# Tuning a nanobody against the head-to-tail stopper

The target is the head-to-tail stopper: MTFPAQFDVQYEKYRAGAKNAHGNAVDAWDPPVPRKVIGWGPPQSSQPEPKLAGHDREVVDIEVMVPPDWTSGHRDRITLPGEGITQQIGGVESTAGNPFGWVPGHIINVRRVDG

The starting nanobody, numbered sequentially along its chain, is: DVQLVESGGGLVQAGGSLRLSCAASGFTSGGIAEYWGRQAPGKGREWVSGITVRFGITAYASSVKGRFTISRDNAKNTLYLQMNNLKPEDTALYYCVKLDKIYDDDGTSSRFIHYWGQGTQVTVSS

The two are predicted to dock like this:
């Protein structure tokens, strides 16, 4: 049994290697599809410095708690109610490894997308 | 460091009630979820109930749903398990577990860690 994932979000998978009509590389995402998440909020920290994630050390704006079977990757987009479009930084962070074999859900790190 | 101390266990007749408490000290910044697990003699470890720290969302194992209620007192940083209509099958050592997020020394990556206490014994006689 897992925490209920009751909040609808819009998810867009990033398509690496997309090209425009001129053969130039462009960023592209699949059309949005609805998915469910457990919740989201600002990163938790005891320190004043911002939370960083990913290879480029991008600032994390929001942590999203997702069901244990969730799959997504770097640069995927998630539109969160009240927060707008966000983009995933790095991979899914696993919360597995407790002594009772229960996986409460995983964490993804996202930043807000301006414009 | 986080310390977890479970209390409230004991001997109770079937149909009775107990309230377990789990006091946490040594605050961490990354509280994600807290839960109760149990282990009966000769049985494996079983997850019982959980609660998300920030959202208050709860979940229950099917064997306890409708009989047990998990809750938190945020001001006291204390986790509770109200156990009603207890059955002999509920006899076990009950553990409080806290899932926390910790960061590497330079703050560039993180991992999750689970803390648990020594447990409190619940024994339900028929």
């Amino acid at each position: 049994m897992t925490f209920p994932a009751q909040f609808d979000v819009q998810y867009e998978k990033y398509r690496a290697g997309a090209k425009n009509a001129h053969g130039n590389a462009v960023d592209a995402w699949d059309p949005p599809v609805p998915r469910k998440v457990i919740g989201w909020g600002p990163p938790q920290s005891s320190q004043p410095e911002p939370k960083l994630a990913g290879h480029d050390r991008e600032v994390v704006d929001i942590e999203v708690m997702v069901p244990p079977d969730w799959t997504s990757g770097h640069r995927d987009r998630i539109t969160l109610p009240g927060e707008g479009i966000t983009q995933q930084i790095g991979g899914v962070e696993s919360t597995a490894g407790n002594p009772f074999g229960w996986v409460p859900g995983h964490i993804i790190n996202v930043r807000r997308v301006d414009g | 460091d986080v310390q977890l101390v479970e209390s409230g266990g004991g001997l109770v007749q079937a149909g009775g009630s107990l309230r377990l408490s789990c006091a946490a000290s040594g605050f961490t910044s990354g509280g994600i979820a807290e839960y109760w697990g149990r282990q009966a003699p000769g049985k494996g470890r079983e997850w019982v109930s959980g609660i998300t720290v920030r959202f208050g969302i709860t979940a229950y194992a099917s064997s306890v749903k409708g009989r047990f209620t998990i809750s938190r007192d945020n001001a006291k940083n204390t986790l509770y398990l109200q156990m009603n209509n207890l059955k002999p099958e509920d006899t076990a050592l009950y553990y409080c577990v806290k899932l926390d997020k910790i960061y590497d020394d330079d703050g560039t990556s993180s991992r999750f860690i689970h803390y648990w206490g020594q447990g409190t014994q619940v024994t339900v006689s028929s």

Every structure and every effect on binding described here comes from computer prediction, not from measurement.

1. Problem: What does H114S do in the binder's CDR3 loop? Solution: The variant is expected to be a weaker binder. H114 hydrogen-bonds to the backbone of target T95 and rests against target N98, whereas serine only grazes target N98 and P99. Binder R45 also loses its contact with P99. Serine is probably too short to do the histidine's job. The starting design remains the parent, meaning the best design so far and the basis of the next variant.

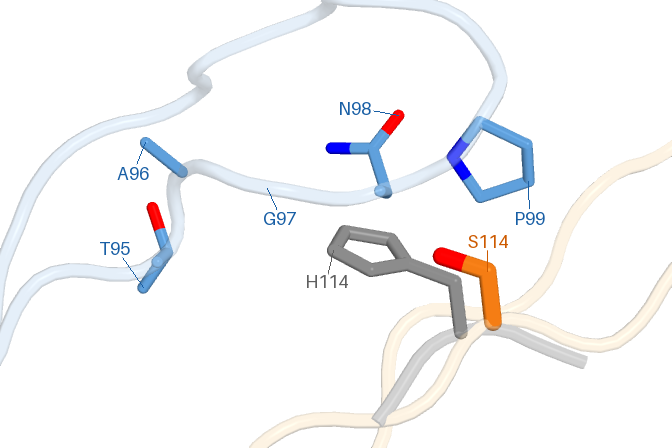
H114S beside target T95, N98 and P99, with the old side chain in gray, the new one in orange and target residues in blue. Throughout, dashed lines are the polar contacts of just the one model drawn; some don't hold up in repeat predictions, and the text doesn't count them.

2. Problem: What happens when R54F in CDR2 is combined with K101E and T108R in CDR3? Solution: A stronger binder is expected, and it becomes the parent. Binder F54 gives up arginine's hydrogen bond to the target P42 backbone and lies against target G41, P42 and Q44. Binder K101 forms salt bridges with target E63 and E93 but sits near the positive target K51. Glutamate reverses this, pairing with K51 while facing the two acids, and its backbone hydrogen-bonds to target S45. Binder R108 only skims target L52 and R57, where threonine leans on R57. The mutations arrive together, so none can claim the gain alone.

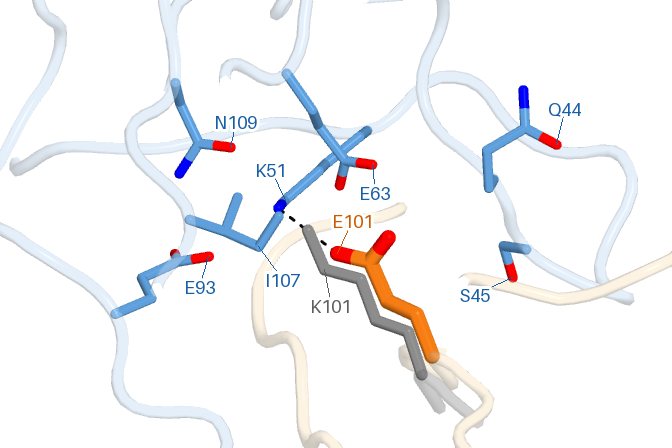
K101E among target Q44, S45, K51, E63 and E93.

3. Problem: How does the binder respond to I51P in CDR2? Solution: It is expected to be a far weaker binder, so the parent stays. Binder I51 hardly reaches target F3, yet the variant cannot be placed on the target with confidence. Proline restricts the backbone and removes an amide hydrogen, so it may distort the structure that supports CDR2.

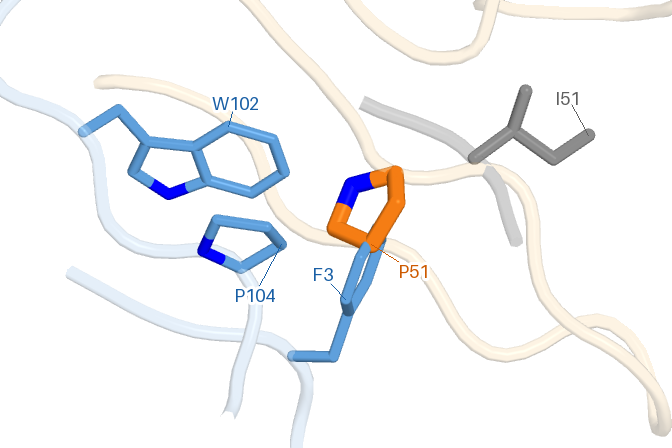
I51P near target F3, W102 and P104, with the variant laid onto the parent's pose.

4. Problem: What comes of S29N in CDR1? Solution: Predicted binding is about the same, and the parent is kept. Binder S29 hydrogen-bonds to the backbone of target S45 and S46. Asparagine keeps the bond to S45 and adds packing there, which may offset the missing bond to S46.

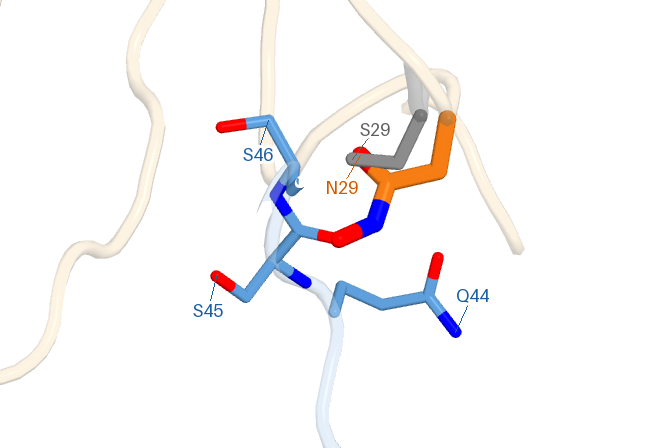
S29N next to target Q44, S45 and S46.

5. Problem: What is the effect of I51T in CDR2? Solution: The variant is expected to bind about as well as the parent and is not adopted. Threonine, like isoleucine, just brushes target F3, although binder I57 loses touch with target I38. This suggests that the trouble with proline lies in the backbone more than in the loss of isoleucine.

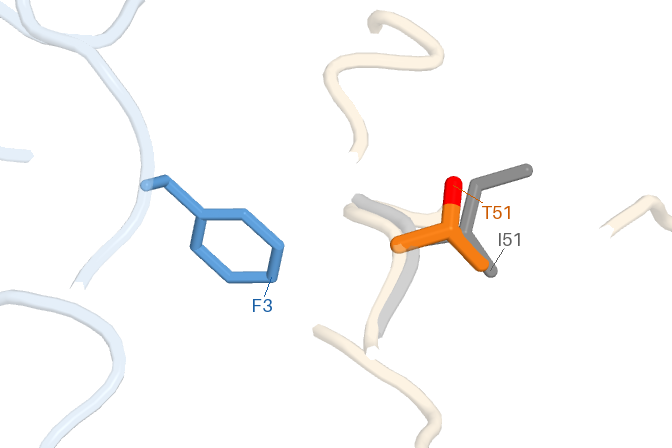
I51T with target F3.

6. Problem: How does A59Y in CDR2 fare? Solution: Expected binding hardly moves, so alanine stays. Tyrosine keeps the contact with target F3 and reaches target M1. Nearby, binder Y35 gains target F3 and P104 but gives up its hydrogen bond and packing with target N98, while binder R45 loses target P99. The larger ring seems to trade one set of contacts for another.

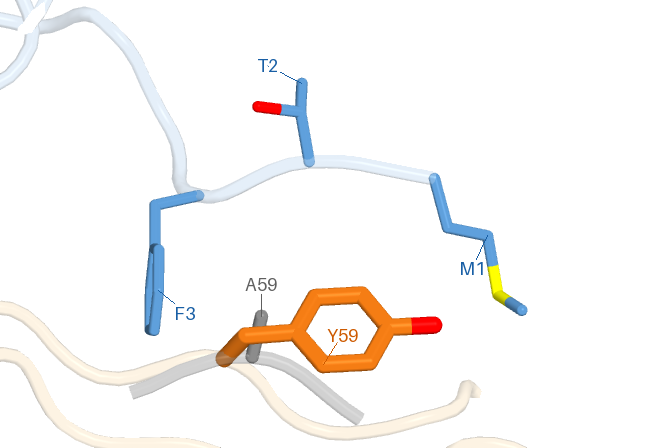
A59Y beside target M1, T2 and F3.

7. Problem: What follows from reversing a CDR3 charge with R108E? Solution: Neither a stronger nor a weaker binder is expected, and the parent stands. Arginine sits at the fringe of target L52 and R57, and glutamate makes no lasting contact. Charge here appears to matter little, which hints that variant 2 owes more to its other mutations.

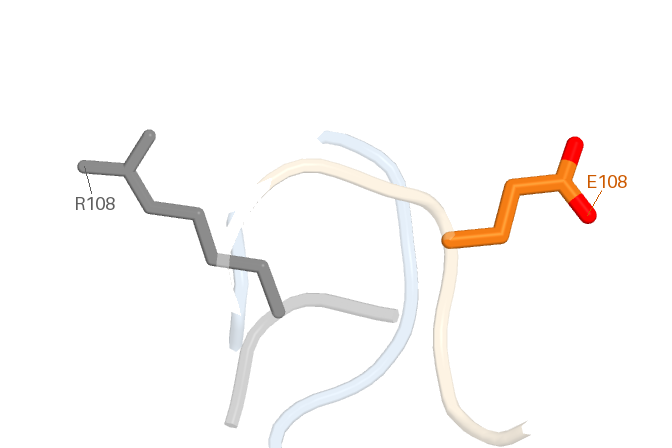
R108E with the parent laid onto the new pose and no target residue close enough to draw.

8. Problem: What does Y103N change in CDR3? Solution: The prediction is for similar binding, so tyrosine is retained. Binder Y103 spreads over target S45, Q47, E49, P50 and K51, with hydrogen bonds to Q47 and the E49 backbone. Asparagine covers much less, hydrogen-bonding to S45 and touching Q47. New contacts from binder S29, I32 and E101 to target Q44 may make up the difference.

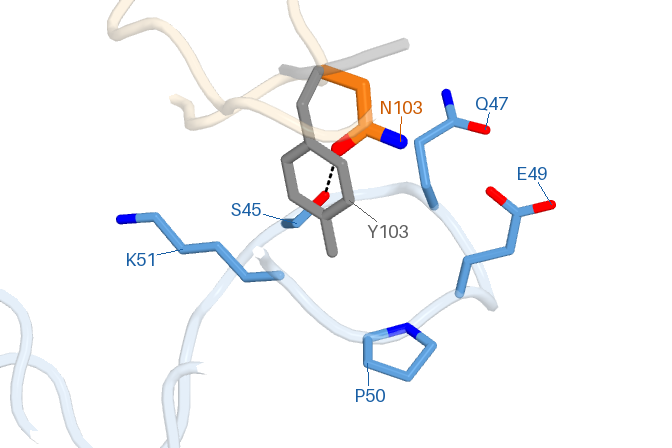
Y103N along target S45, Q47, E49, P50 and K51.

9. Problem: What happens with F55H in CDR2? Solution: This variant is expected to be a stronger binder and takes over as parent. Histidine preserves the contacts with target G39 and W40 and adds target F7. Its neighbor, binder F54, leaves target P42 and gains G39 and W40, while binder I32 picks up target Q44. The smaller, more polar ring may let CDR2 settle better against this target strand.

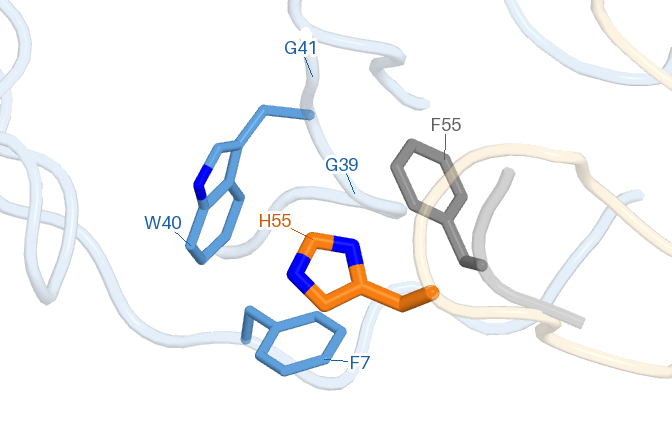
F55H with target F7, G39, W40 and G41.

10. Problem: How does S109Y in CDR3 compare with the parent? Solution: The two are expected to bind about equally, and the mutation is left behind. Serine has no consistent partner, while tyrosine lies against target R57. An aromatic ring can pair well with arginine, but this contact with a target loop apparently adds little.

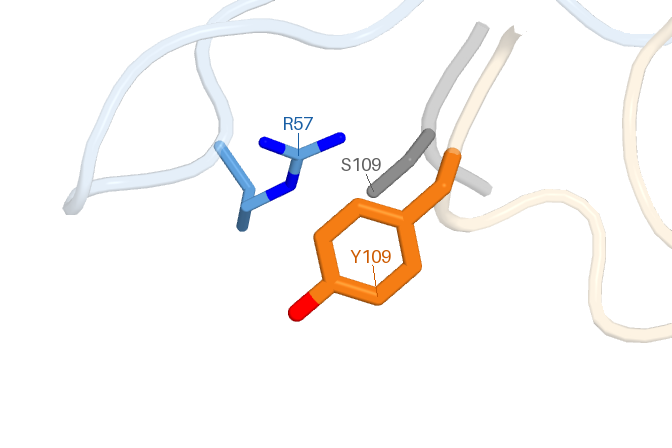
S109Y beside target R57.

11. Problem: What does F112M do in CDR3? Solution: A comparable binder is expected, so the parent is unchanged. Binder F112 rests on target T95 and I107. Methionine keeps both contacts and also touches target E93. A large, flexible nonpolar side chain seems able to stand in for the ring.

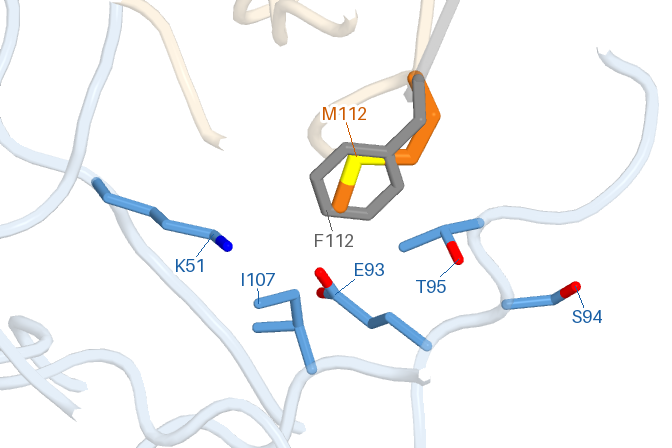
F112M among target E93, S94, T95 and I107.

12. Problem: What is the joint effect of I51L and F54Y in CDR2 and K101S in CDR3? Solution: The expected result is a weaker binder, and none of the three is kept. Binder L51 stays marginal to target F3. Binder Y54 retains the phenylalanine's contacts, adds target I107 and hydrogen-bonds to target E63. Binder S101, however, loses the salt bridge to target K51, and the backbone of binder Y103 loses its bond to target Q47. Those losses could outweigh the gains, though no mutation is tested alone.

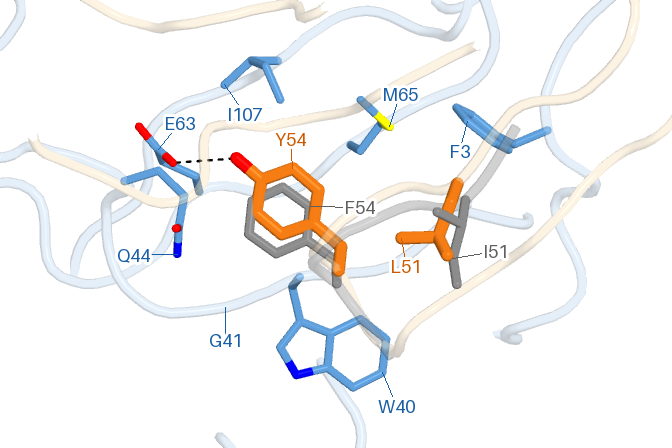
F54Y and I51L with target F3, W40, Q44, E63, M65 and I107.

13. Problem: What comes of combining I32A in CDR1, G50L in CDR2 and F112E in CDR3? Solution: A far weaker binder is expected, and the parent stays. The variant has no reliable pose, so only the parent's contacts offer clues. Binder I32 touches target Q44, M65 and I107, binder G50 lies just within reach of target F3 and W102, and binder F112 covers target T95 and I107. Lost nonpolar packing, crowding by leucine and a new acid near target E93 could each contribute.

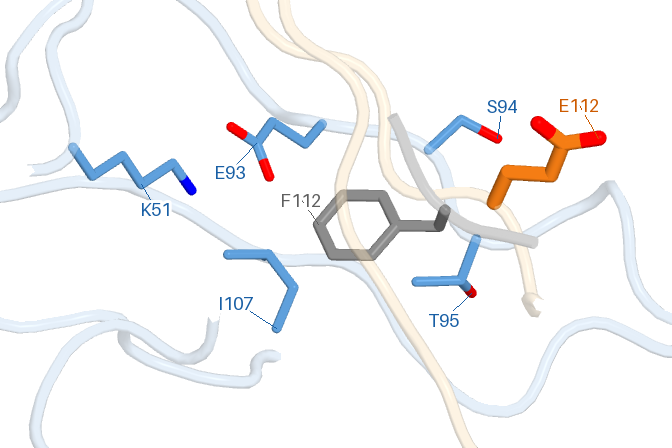
F112E near target K51, E93, T95 and I107.

14. Problem: How does F112R in CDR3 fare? Solution: It is expected to give a weaker binder and is dropped. Arginine forms salt bridges with target E63 and E93 and still touches target I107, but it loses target T95 and comes near the positive target K51. Binder I32 also loses target Q44, and binder F54 loses target G39. The salt bridges may not repay the cost of putting a charge where a nonpolar group sits comfortably.

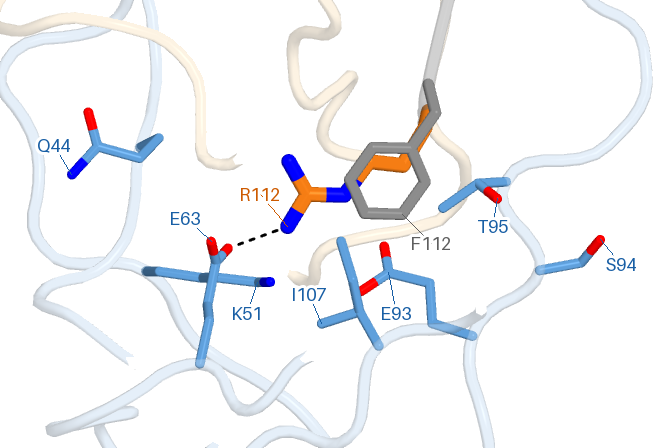
F112R among target K51, E63, E93, T95 and I107.

15. Problem: What happens when G31V in CDR1 joins G50R and H55D in CDR2? Solution: Predicted binding is much weaker, so all three are discarded. No trustworthy placement emerges for the variant. In the parent, binder G31 grazes target Q44, binder G50 grazes target F3 and W102, and binder H55 sits against target F7, G39 and W40. Replacing glycines may strain or crowd the loops, and aspartate may suit the aromatic patch poorly, but these effects cannot be separated.

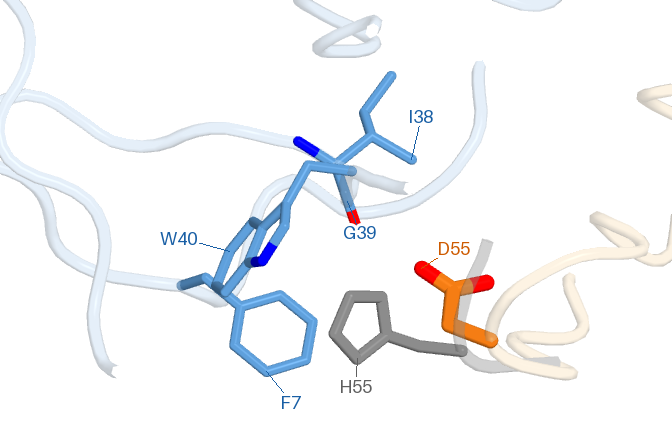
H55D near target F7, I38, G39 and W40, with the variant laid onto the parent's pose.

16. Problem: What is the effect of F112T in CDR3? Solution: The variant is expected to be a weaker binder, and phenylalanine stays. Threonine keeps target T95 and hydrogen-bonds to the backbone of target S94, but no longer reaches target I107. Binder I32, Y35 and F54 also lose contacts, although others form. Together with methionine and arginine, this suggests that the position needs both size and nonpolar character.

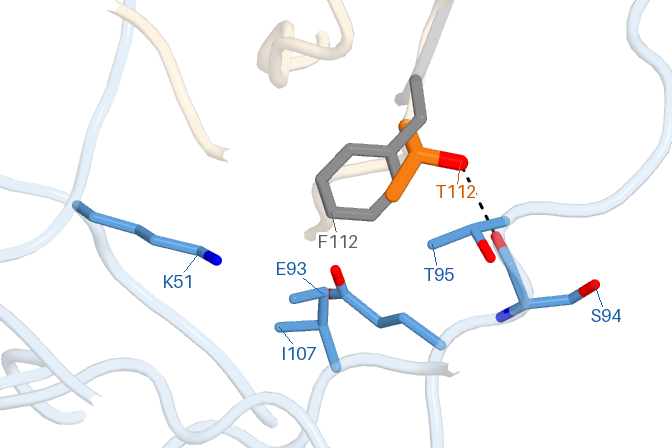
F112T with target E93, S94, T95 and I107.

17. Problem: What does L99Y change in CDR3? Solution: Expected binding is essentially level, so leucine remains. Tyrosine keeps leucine's contact with target T95, reaches target P104, and hydrogen-bonds to the T95 backbone and target N98. The contacts do not explain why these additions bring no gain.

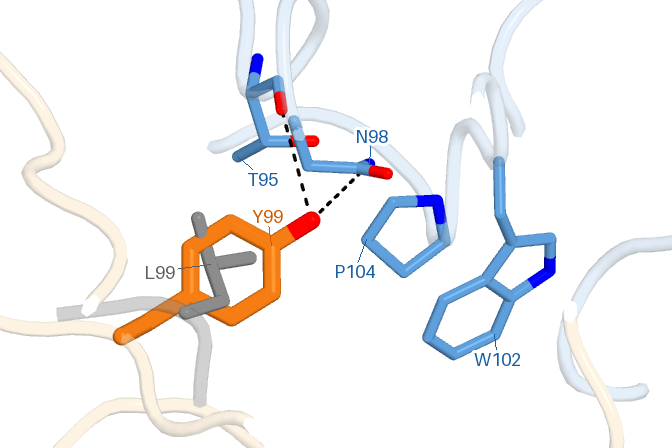
L99Y among target T95, N98, W102 and P104.

18. Problem: How does the binder respond to I57V in CDR2? Solution: A stronger binder is expected, and the mutation is kept. Isoleucine touches target F3, P4 and F7, while valine, one carbon smaller, touches only F3 and P4. A slightly easier fit is possible, but the contacts alone do not account for the improvement.

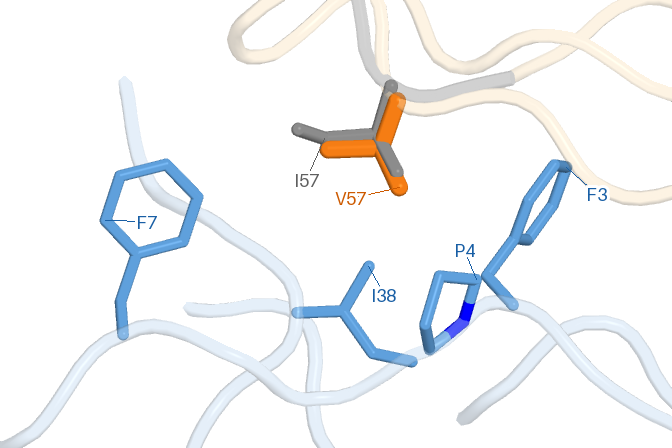
I57V beside target F3, P4, F7 and I38.

The best design overall is variant 18, which carries R54F, F55H, I57V, K101E and T108R. It has a confidently predicted interface and is expected to be a far stronger binder than the starting nanobody.

Its sequence is: DVQLVESGGGLVQAGGSLRLSCAASGFTSGGIAEYWGRQAPGKGREWVSGITVFHGVTAYASSVKGRFTISRDNAKNTLYLQMNNLKPEDTALYYCVKLDEIYDDDGRSSRFIHYWGQGTQVTVSS

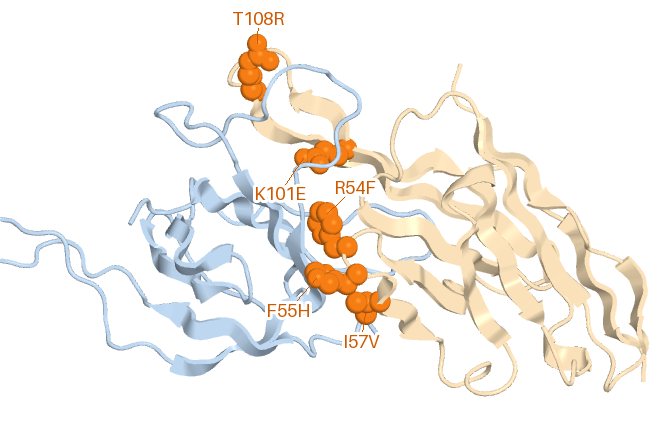
The whole final complex, with the target in pale blue, the binder in pale orange and the side chains that differ from the start as orange spheres.

The predictions favor a binder that covers the target's nonpolar patches with closely fitting side chains. Binder A33, T52, V57 and A59 gather around target F3, and binder I32 meets target M65 and I107. Binder Y35, R45, W47, Y95, V97 and W116 cover the target loop from N98 to W102, although no variant mutates them. Along target G39 to G41, the favored CDR2 has phenylalanine at 54 and histidine at 55, with a compact valine nearby at 57. Only H55 and V57 show their predicted benefit as single mutations.

In CDR3, the predictions favor a large nonpolar residue at 112, either phenylalanine or methionine, against target T95 and I107. They also prefer histidine to serine at 114, where it reaches the T95 backbone. Glutamate at binder 101 pairs with target K51, though its support comes only from combined mutations. Binder positions 29, 59, 99, 103, 108 and 109 tolerate the substitutions tried without gaining from them, even when new contacts appear.

The changes to avoid, according to the predictions, are proline at binder 51, a short side chain at 114, and a charged or small polar residue at 112. Bulky replacements for binder G50 also deserve caution: both variants carrying one are expected to be far weaker binders, though each has other mutations that could be responsible.